Binder substitutions at a hydrophobic patch of a DUF4178 protein

An isoleucine on a helix near the N terminus sits at the centre of a hydrophobic patch on the target, a DUF4178 domain-containing protein from Thalassolituus. The starting design, a 76-residue minibinder, lays its second helix across this patch, with its third helix alongside. All structures here are computed rather than measured, as is every verdict on whether a change helps, harms or maintains binding.

Target sequence: MYNTQHQLELIRGIHPNAYAPQGTSITELSAGGYIEFGGAYYHLVTVSRYLDVKWNNFKKRKNDYWVYELQLVDLMTSEVRWIEWEYDDELEITETLARIALREISHKGQTITLSALAEIAENESGQVTYQGKTYDYVEDDAWAALYYKTEESEPAAVRMFEFTSADNQYLTIEAWDNEDDRPDREAFLSKPLSSSSIQVVQKKPYINKEQ

Starting binder: MKLKFKDADEIRRFVESRLDLIKNPIVKLFGKLMLLYLRNAKEDPENAPTPEEFKEIEEYAEEFQEQVEAEKRAAQ

Co-folded model of the target and the binder:
Amino acid sequence: MYNTQHQLELIRGIHPNAYAPQGTSITELSAGGYIEFGGAYYHLVTVSRYLDVKWNNFKKRKNDYWVYELQLVDLMTSEVRWIEWEYDDELEITETLARIALREISHKGQTITLSALAEIAENESGQVTYQGKTYDYVEDDAWAALYYKTEESEPAAVRMFEFTSADNQYLTIEAWDNEDDRPDREAFLSKPLSSSSIQVVQKKPYINKEQ
Amino acid sequence: MKLKFKDADEIRRFVESRLDLIKNPIVKLFGKLMLLYLRNAKEDPENAPTPEEFKEIEEYAEEFQEQVEAEKRAAQ
Repeated sequence: MYNTQHQLELIRGIHPNAYAPQGTSITELSAGGYIEFGGAYYHLVTVSRYLDVKWNNFKKRKNDYWVYELQLVDLMTSEVRWIEWEYDDELEITETLARIALREISHKGQTITLSALAEIAENESGQVTYQGKTYDYVEDDAWAALYYKTEESEPAAVRMFEFTSADNQYLTIEAWDNEDDRPDREAFLSKPLSSSSIQVVQKKPYINKEQ
Repeated sequence: MKLKFKDADEIRRFVESRLDLIKNPIVKLFGKLMLLYLRNAKEDPENAPTPEEFKEIEEYAEEFQEQVEAEKRAAQ
């Protein structure tokens, strides 16, 4: 929950003259902006970015490809939601549904291991199971990135393994590189989201000194 | 027209009673944030507005009412 001083600062940053036109794209949104999504209003707190890099050494590719991660906070409940977007000939949007426990993800009847993930990626084939639901590896769904939490952050290296269910839901396992030779792992469920389900209300904070 | 309020609770009631009249998303958001602020400020004495902050919120309530009136005219 925002404290009252922070809430007053948010009110100061909202103005009818800053209303985003109908159809404004989520790609135009900056930190401090607002969206309406699913009947609730969200404040965009953080814009983070994943830079696609080479799998083996995390070196940059010739051409940059970014995936943007939006940290959204429900203004009334303080619930945090996560949305990602990327543009590859079309705008693709994904909502994170849940963080899930690695110990509950299985492959061939065993809890998923890093070596199994590497084998799946090398073979470009395989599947995992979570709570009785099967998620299949899809060609080119393993990728490496440098993650920038903010524009000024030192990047963190990550390898991602993405799996897709028959009903078009996603399971992603992230292996975060670290100096201990044991990458930290996290896992998430997500789903595609239509751009029409998001209304950009205000693209950035209103600066009232410029009346 | 200038609006004067006795206390923050009167402002809260004023905005709350008119919020359903607003269709414009940013005006609605503005009203919702004012309600959240005023409710939280009432619940904790340490969060009570200063006289200057109270005056500021009075002015926002006046702006909010102007938008309510503008929406009424546009709907005719």

The isoleucine is I11, flanked on the target by L8, L10 and I14. Substitutions are always in the binder, and each mutant is made from the running best and compared with it.

1. Y37R replaces a binder tyrosine that lies against target T4, Q7, L8 and I11. The mutant ranks worse. The arginine keeps T4 and Q7 but leaves L8 and I11, and binder I57 also loses L8. A charged group is probably a poor neighbour for these aliphatic side chains.

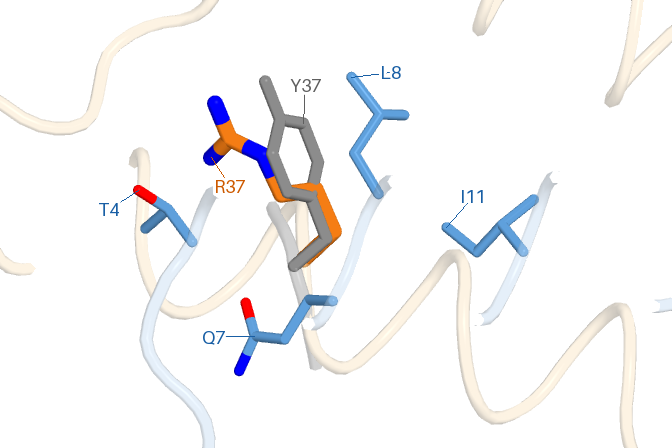
Y37R beside target T4, Q7, L8 and I11, with the old side chain gray, the new one orange and target residues blue. These views use one predicted model apiece and draw its polar contacts as dashes; the text follows the consensus of the predictions, so the two can differ.

2. L33M/L36Y changes two binder leucines, the first touching target L10, I11, I14 and L75, the second Q7. Predicted binding is about the same, so the starting design stays. Methionine, flexible and nonpolar, keeps the leucine's partners. The tyrosine adds target L75 and M76 and hydrogen-bonds to the M76 backbone, without evident net benefit.

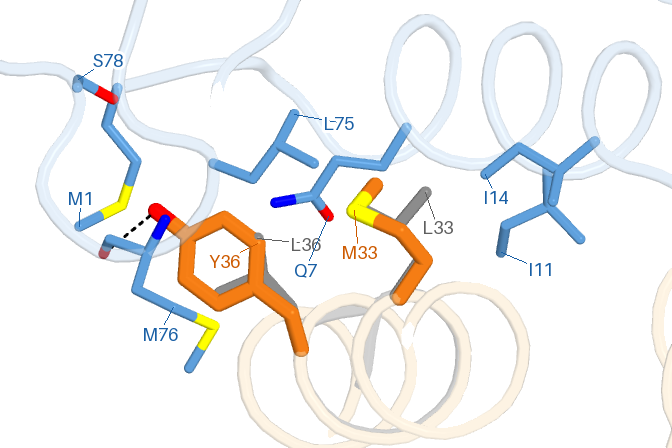
L33M/L36Y among target Q7, I11, I14, L75 and M76.

3. In L29K/L36H, binder L29 starts among target I14, Y34, Y41 and L75, and binder L36 against Q7. The modelled interaction gets weaker. The lysine loses both tyrosines, though it reaches target M76 and hydrogen-bonds to the L75 backbone; the histidine hydrogen-bonds to Q7. These bonds may not repay placing a charge in a hydrophobic hollow, but either substitution could be responsible.

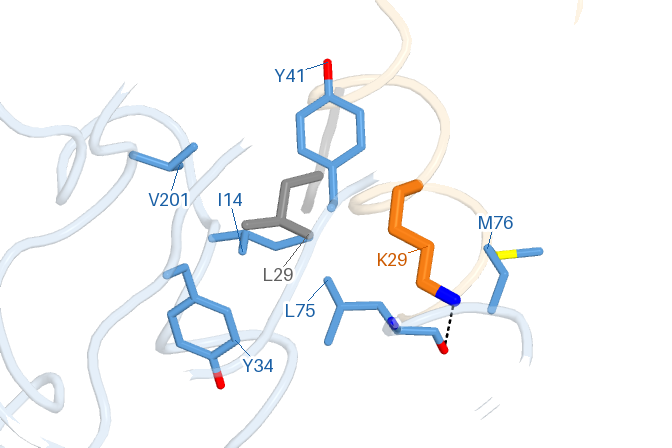
L29K with target I14, Y34, Y41, L75 and M76.

4. Y37V shortens the binder side chain that spans target T4, Q7, L8 and I11. The mutant ranks about level and is not kept. Valine reaches only Q7, while binder N47 gains target N3 and a backbone hydrogen bond to T4. The ring seems dispensable here, perhaps because N47 compensates and valine, unlike arginine, brings no charge.

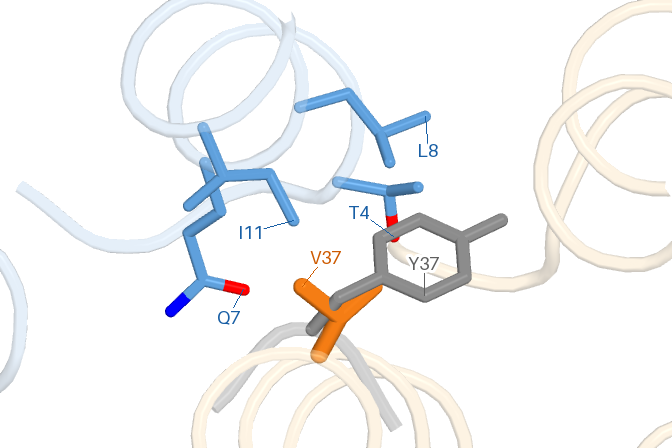
Y37V with target T4, Q7, L8 and I11.

5. L33M/Y60A alters two binder residues that meet target I11, with L33 also touching L10, I14 and L75. By the model, binding is about as likely as before, and the running best stands. Methionine again preserves the leucine's contacts, while alanine only grazes I11. The tyrosine apparently contributes little in this design, though a new hydrogen bond from binder E63 to target H15 may mask a loss.

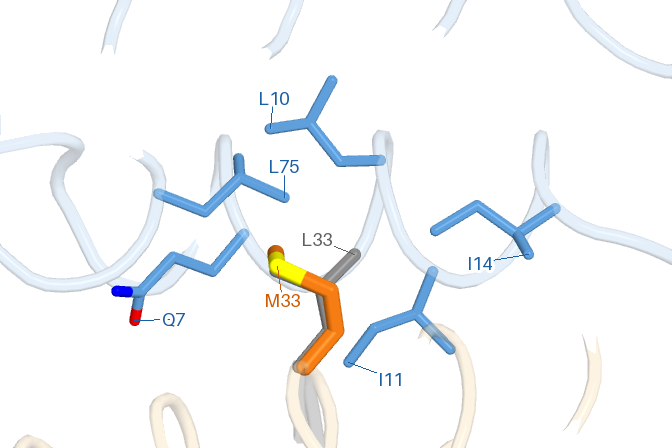
L33M with target L10, I11, I14 and L75.

6. E56L removes a binder glutamate that forms a salt bridge with target R12. The mutant is predicted to bind better and becomes the running best. The leucine has no lasting target contact, but binder Y60 now rests on target L8 and hydrogen-bonds to its backbone, and binder L33 reaches M76. The gain may come from this resettling, which also costs some contacts around binder P25 and I26.

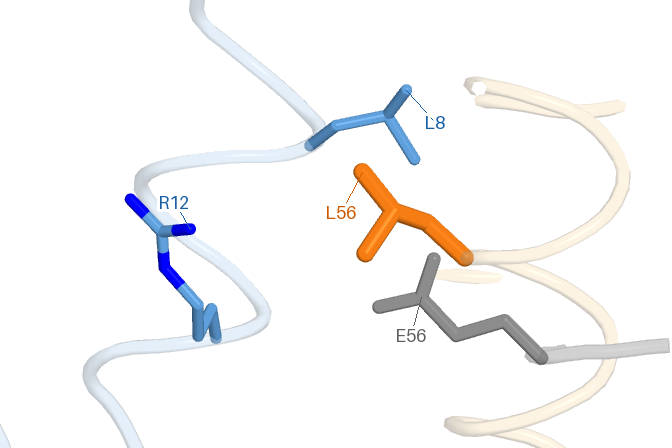
E56L near target L8 and R12.

7. I26F/F30I exchanges an aliphatic and an aromatic side chain: binder I26 touches target Y19 and V201, and binder F30 touches I11. The mutant ranks far worse. The new phenylalanine adds target I14, H15 and P16, the new isoleucine moves from I11 to I14, and binder Y60 loses its hold on L8. Extra contact at the edge may not make up for less cover over I11, though the substitutions are not separated.

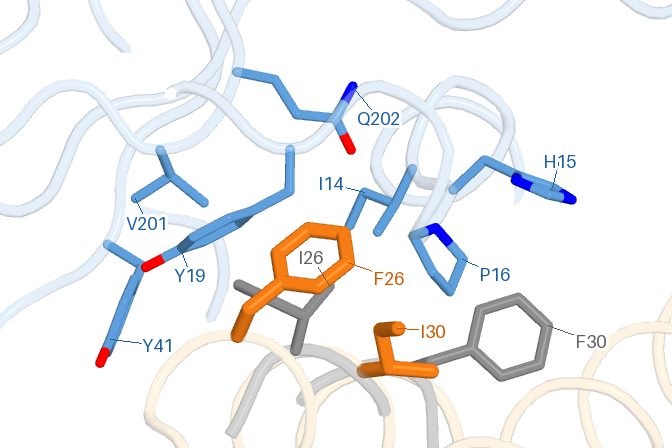
I26F/F30I with target I14, H15, P16, Y19 and V201.

8. L33F/I57V acts on binder L33, which meets target I11, L75 and M76, and binder I57, which just brushes L8. Binding is far less likely, by the model. No reliable bound arrangement emerges, so there are no new contacts to read. A rigid ring may not fit where leucine and methionine do, but the valine could also disturb the binder's own packing.

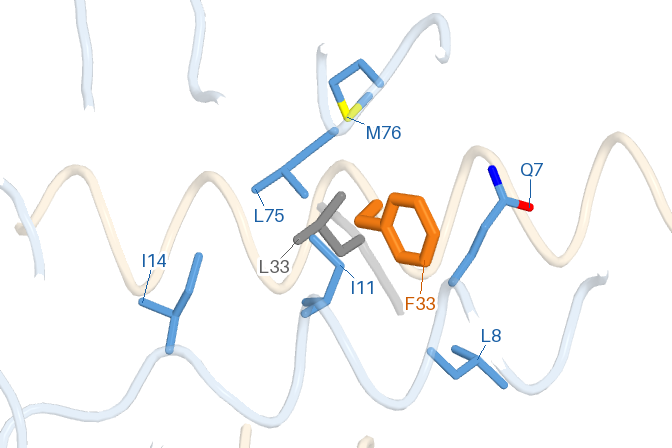
L33F with target I11, I14, L75 and M76.

9. Y37V/N47S changes binder Y37, now against target T4 and L8, and the binder's loop residue N47, also against T4. The modelled interaction becomes much weaker. Valine touches only target Q7, and serine makes a backbone hydrogen bond to T4. Since Y37V alone is tolerated in the starting design, the asparagine may be needed once the ring is gone, although the background now also carries L56.

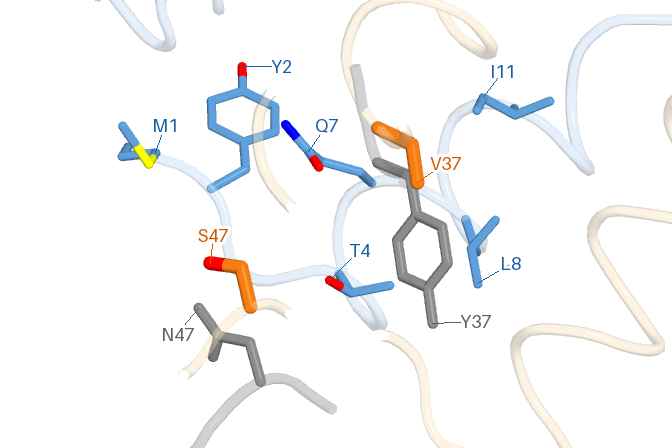
Y37V/N47S with target T4, Q7, L8 and I11.

10. E43L/E63D replaces two binder glutamates: E43 has no persistent target contact, and E63 only skims target H15. The mutant is predicted to bind worse. Neither new residue engages the target, and the contacts do not explain the decline. Aspartate's lower helix propensity is one possible cause.

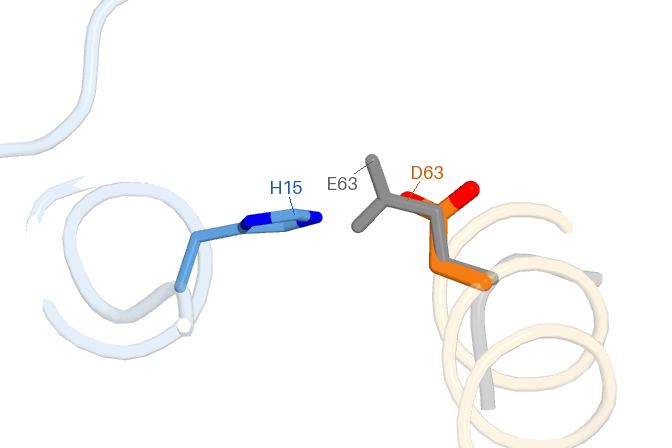
E63D near target H15.

11. L29M puts an unbranched side chain in place of a binder leucine that here touches target I14 and Y41. This mutant ranks worse. Methionine retains Y41 but loses I14, suggesting that in this background it fills the hollow less well.

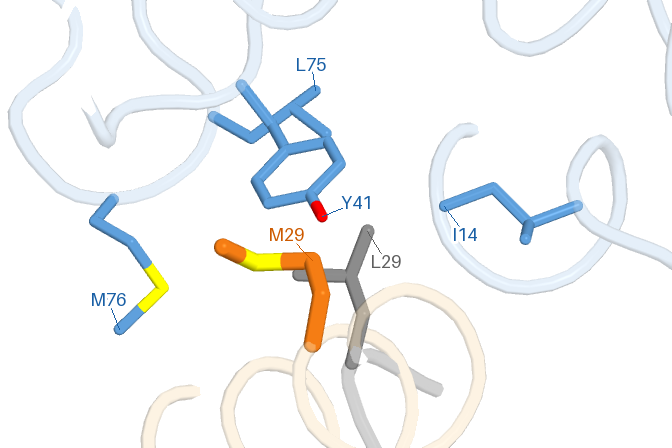
L29M with target I14, Y41, L75 and M76.

12. I26P/E63K changes binder I26, which lies on target Y19 and V201, and binder E63, which is at the margin of H15. The modelled interaction gets stronger, and both substitutions join L56 in the running best. Proline keeps Y19 and V201, while lysine makes no stable contact. Nearby, binder P25, V27 and L29 gain target Q199, Y19 and Y34, respectively. Proline suits the first turn of a helix and may seat this end more closely, but the charge reversal could also contribute.

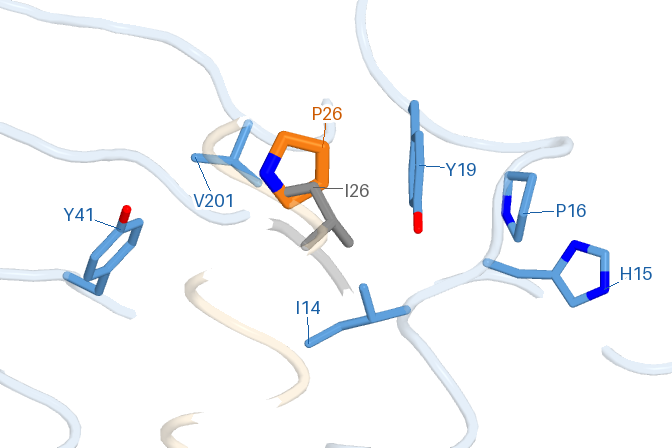
I26P with target I14, P16, Y19 and V201.

13. K32H/Q67I replaces binder K32, which lies along target Y41, and binder Q67, which lightly touches P16 and Y19. By the model, the mutant is less likely to bind. Histidine keeps Y41 and adds L75, isoleucine finds no regular partner, and binder L29 and L36 lose target L75 and M76, respectively. The ring may crowd its neighbours off that loop, though the isoleucine may share the blame.

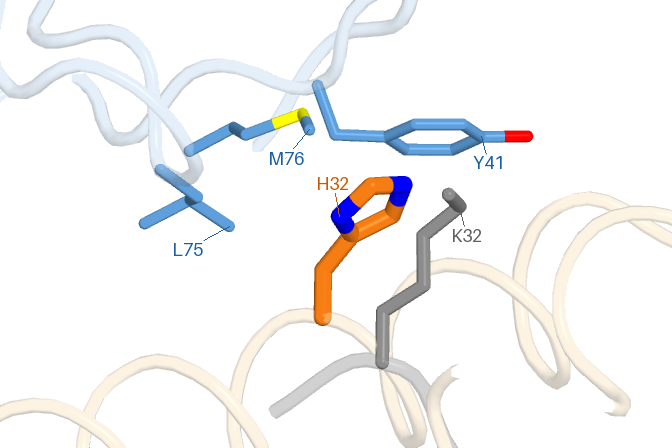
K32H with target Y41, L75 and M76.

14. L36F enlarges a binder leucine that now spans target Q7 and M76. The mutant is predicted to bind far worse. The ring keeps M76 but trades Q7 for I11; binder L33 loses target L10, and binder L56 and Y60 lose contacts with L8. Turning inward, the ring may displace the central packing. Size alone is an unlikely cause, since the tyrosine in mutant 2 is tolerated while keeping Q7 and bonding to the M76 backbone.

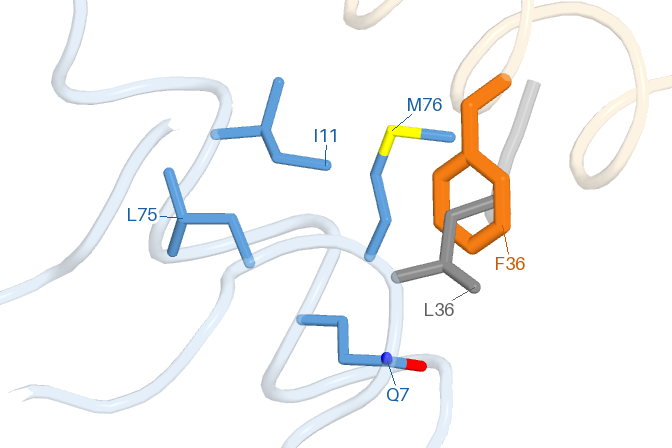
L36F with target Q7, I11, L75 and M76.

15. L29M returns in the background containing P26 and K63, where binder L29 touches target I14, Y34, Y41 and L75. The ranking is essentially unchanged, and the leucine stays. Methionine holds all these partners and adds V201, while contacts with target L8 rearrange. The contrast with mutant 11 suggests that its fit depends on how the start of the helix is seated.

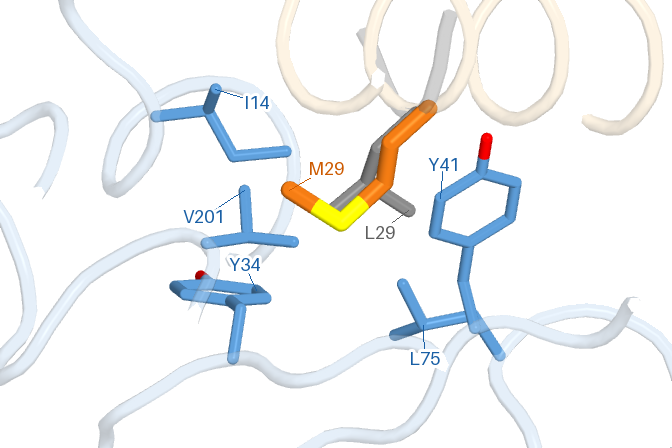
L29M with target I14, Y34, Y41, L75 and V201.

16. Y37F/A41P removes the hydroxyl from binder Y37, which touches target T4, Q7 and L8, and puts proline at binder A41, which barely reaches T4. The mutant ranks far worse, and the model cannot place it on the target with confidence. Proline this late in a helix breaks backbone hydrogen bonding and is the likelier cause, although Y37F is not tested alone.

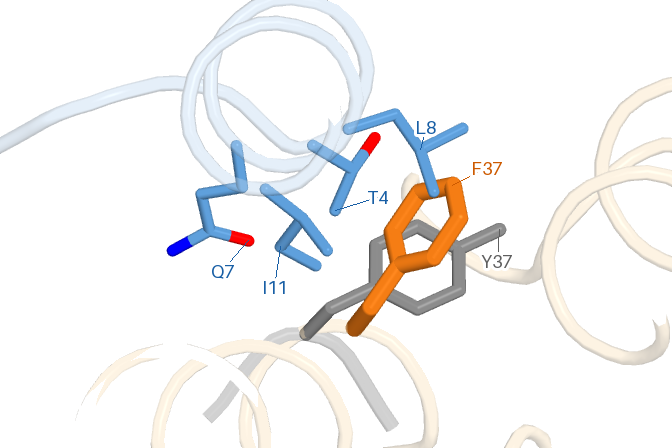
Y37F laid onto the earlier design's pose, with target T4, Q7, L8 and I11.

17. L29M/L56E changes binder L29, among target I14, Y34, Y41 and L75, and restores the original glutamate at binder L56, which now rests on L8. The mutant is predicted to bind better and becomes the running best. Methionine again adds V201, and the salt bridge to target R12 returns. Binder Y37 gains target I11, and binder E53 hydrogen-bonds to Q5. Because L29M alone is neutral in this background, the gain probably comes from the glutamate or the pairing. Given mutant 6, the preference at position 56 seems to depend on the rest of the interface.

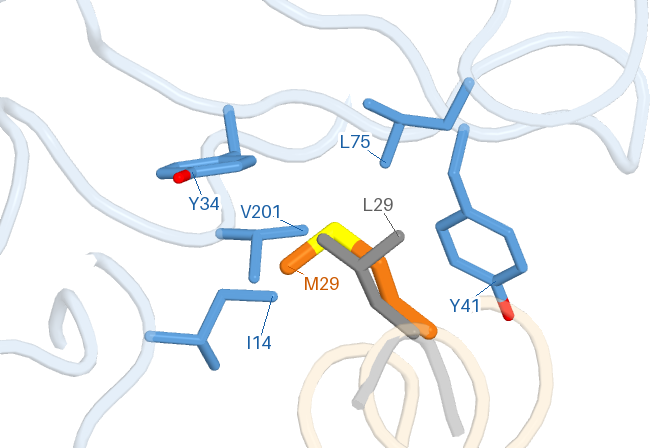
L29M, from L29M/L56E, with target I14, Y34, Y41, L75 and V201.

18. K28L replaces a binder lysine that leans on target Y41. The modelled interaction holds about steady, and the lysine is retained. Leucine scarcely reaches Y41, and binder K32 loses that ring as well. Added hydrophobicity seems to offer nothing at this edge.

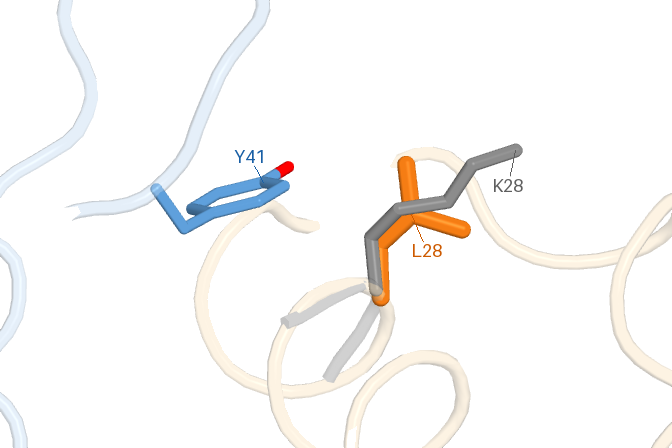
K28L beside target Y41.

The best design overall is mutant 17, which carries I26P/L29M/E63K relative to the start. It ranks far better than the starting design, and its interface is predicted with confidence.

Final binder: MKLKFKDADEIRRFVESRLDLIKNPPVKMFGKLMLLYLRNAKEDPENAPTPEEFKEIEEYAEKFQEQVEAEKRAAQ

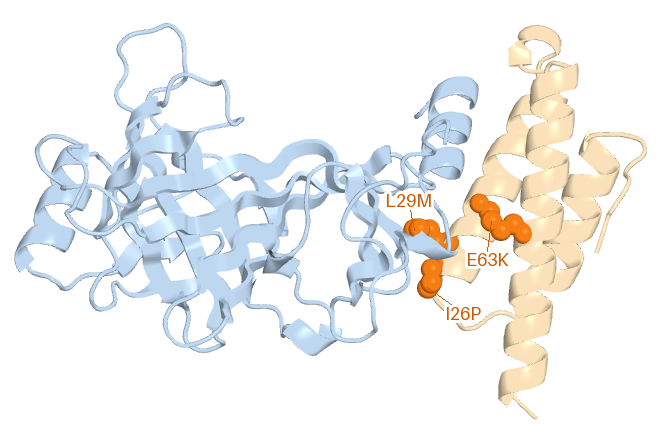
The final complex, with the target pale blue, the binder pale orange and side chains that differ from the start as orange spheres.

The predictions favor a binder helix with a closely fitted nonpolar face. Binder F30, L33 and M34 cover target I11, with leucine or methionine acceptable at 33. Position 29 needs a nonpolar chain among target I14, Y34, Y41 and L75, methionine serving well alongside P26 and E56. Binder P26 lies against target Y19 and V201, and L36 spans Q7 and M76. Binder Y37 covers target T4, Q7, L8 and I11, and its loss is tolerated only in a design that keeps N47.

Around this core, the favored design has long or polar side chains: binder K32 along target Y41 and M76, N40 bonded to Q7, N47 to T4, E53 to Q5 and Q67 to Y19. Binder E56 pairs with target R12, though leucine fares better there in an earlier background.

The predictions argue against arginine at binder position 37 and phenylalanine at 36. Less certainly, since these changes come in pairs, they argue against lysine at 29, phenylalanine at 33, moving the ring from 30 to 26, and proline late in the second helix. Extra contacts or hydrogen bonds do not by themselves improve predicted binding, and a substitution is best judged in the design that will carry it.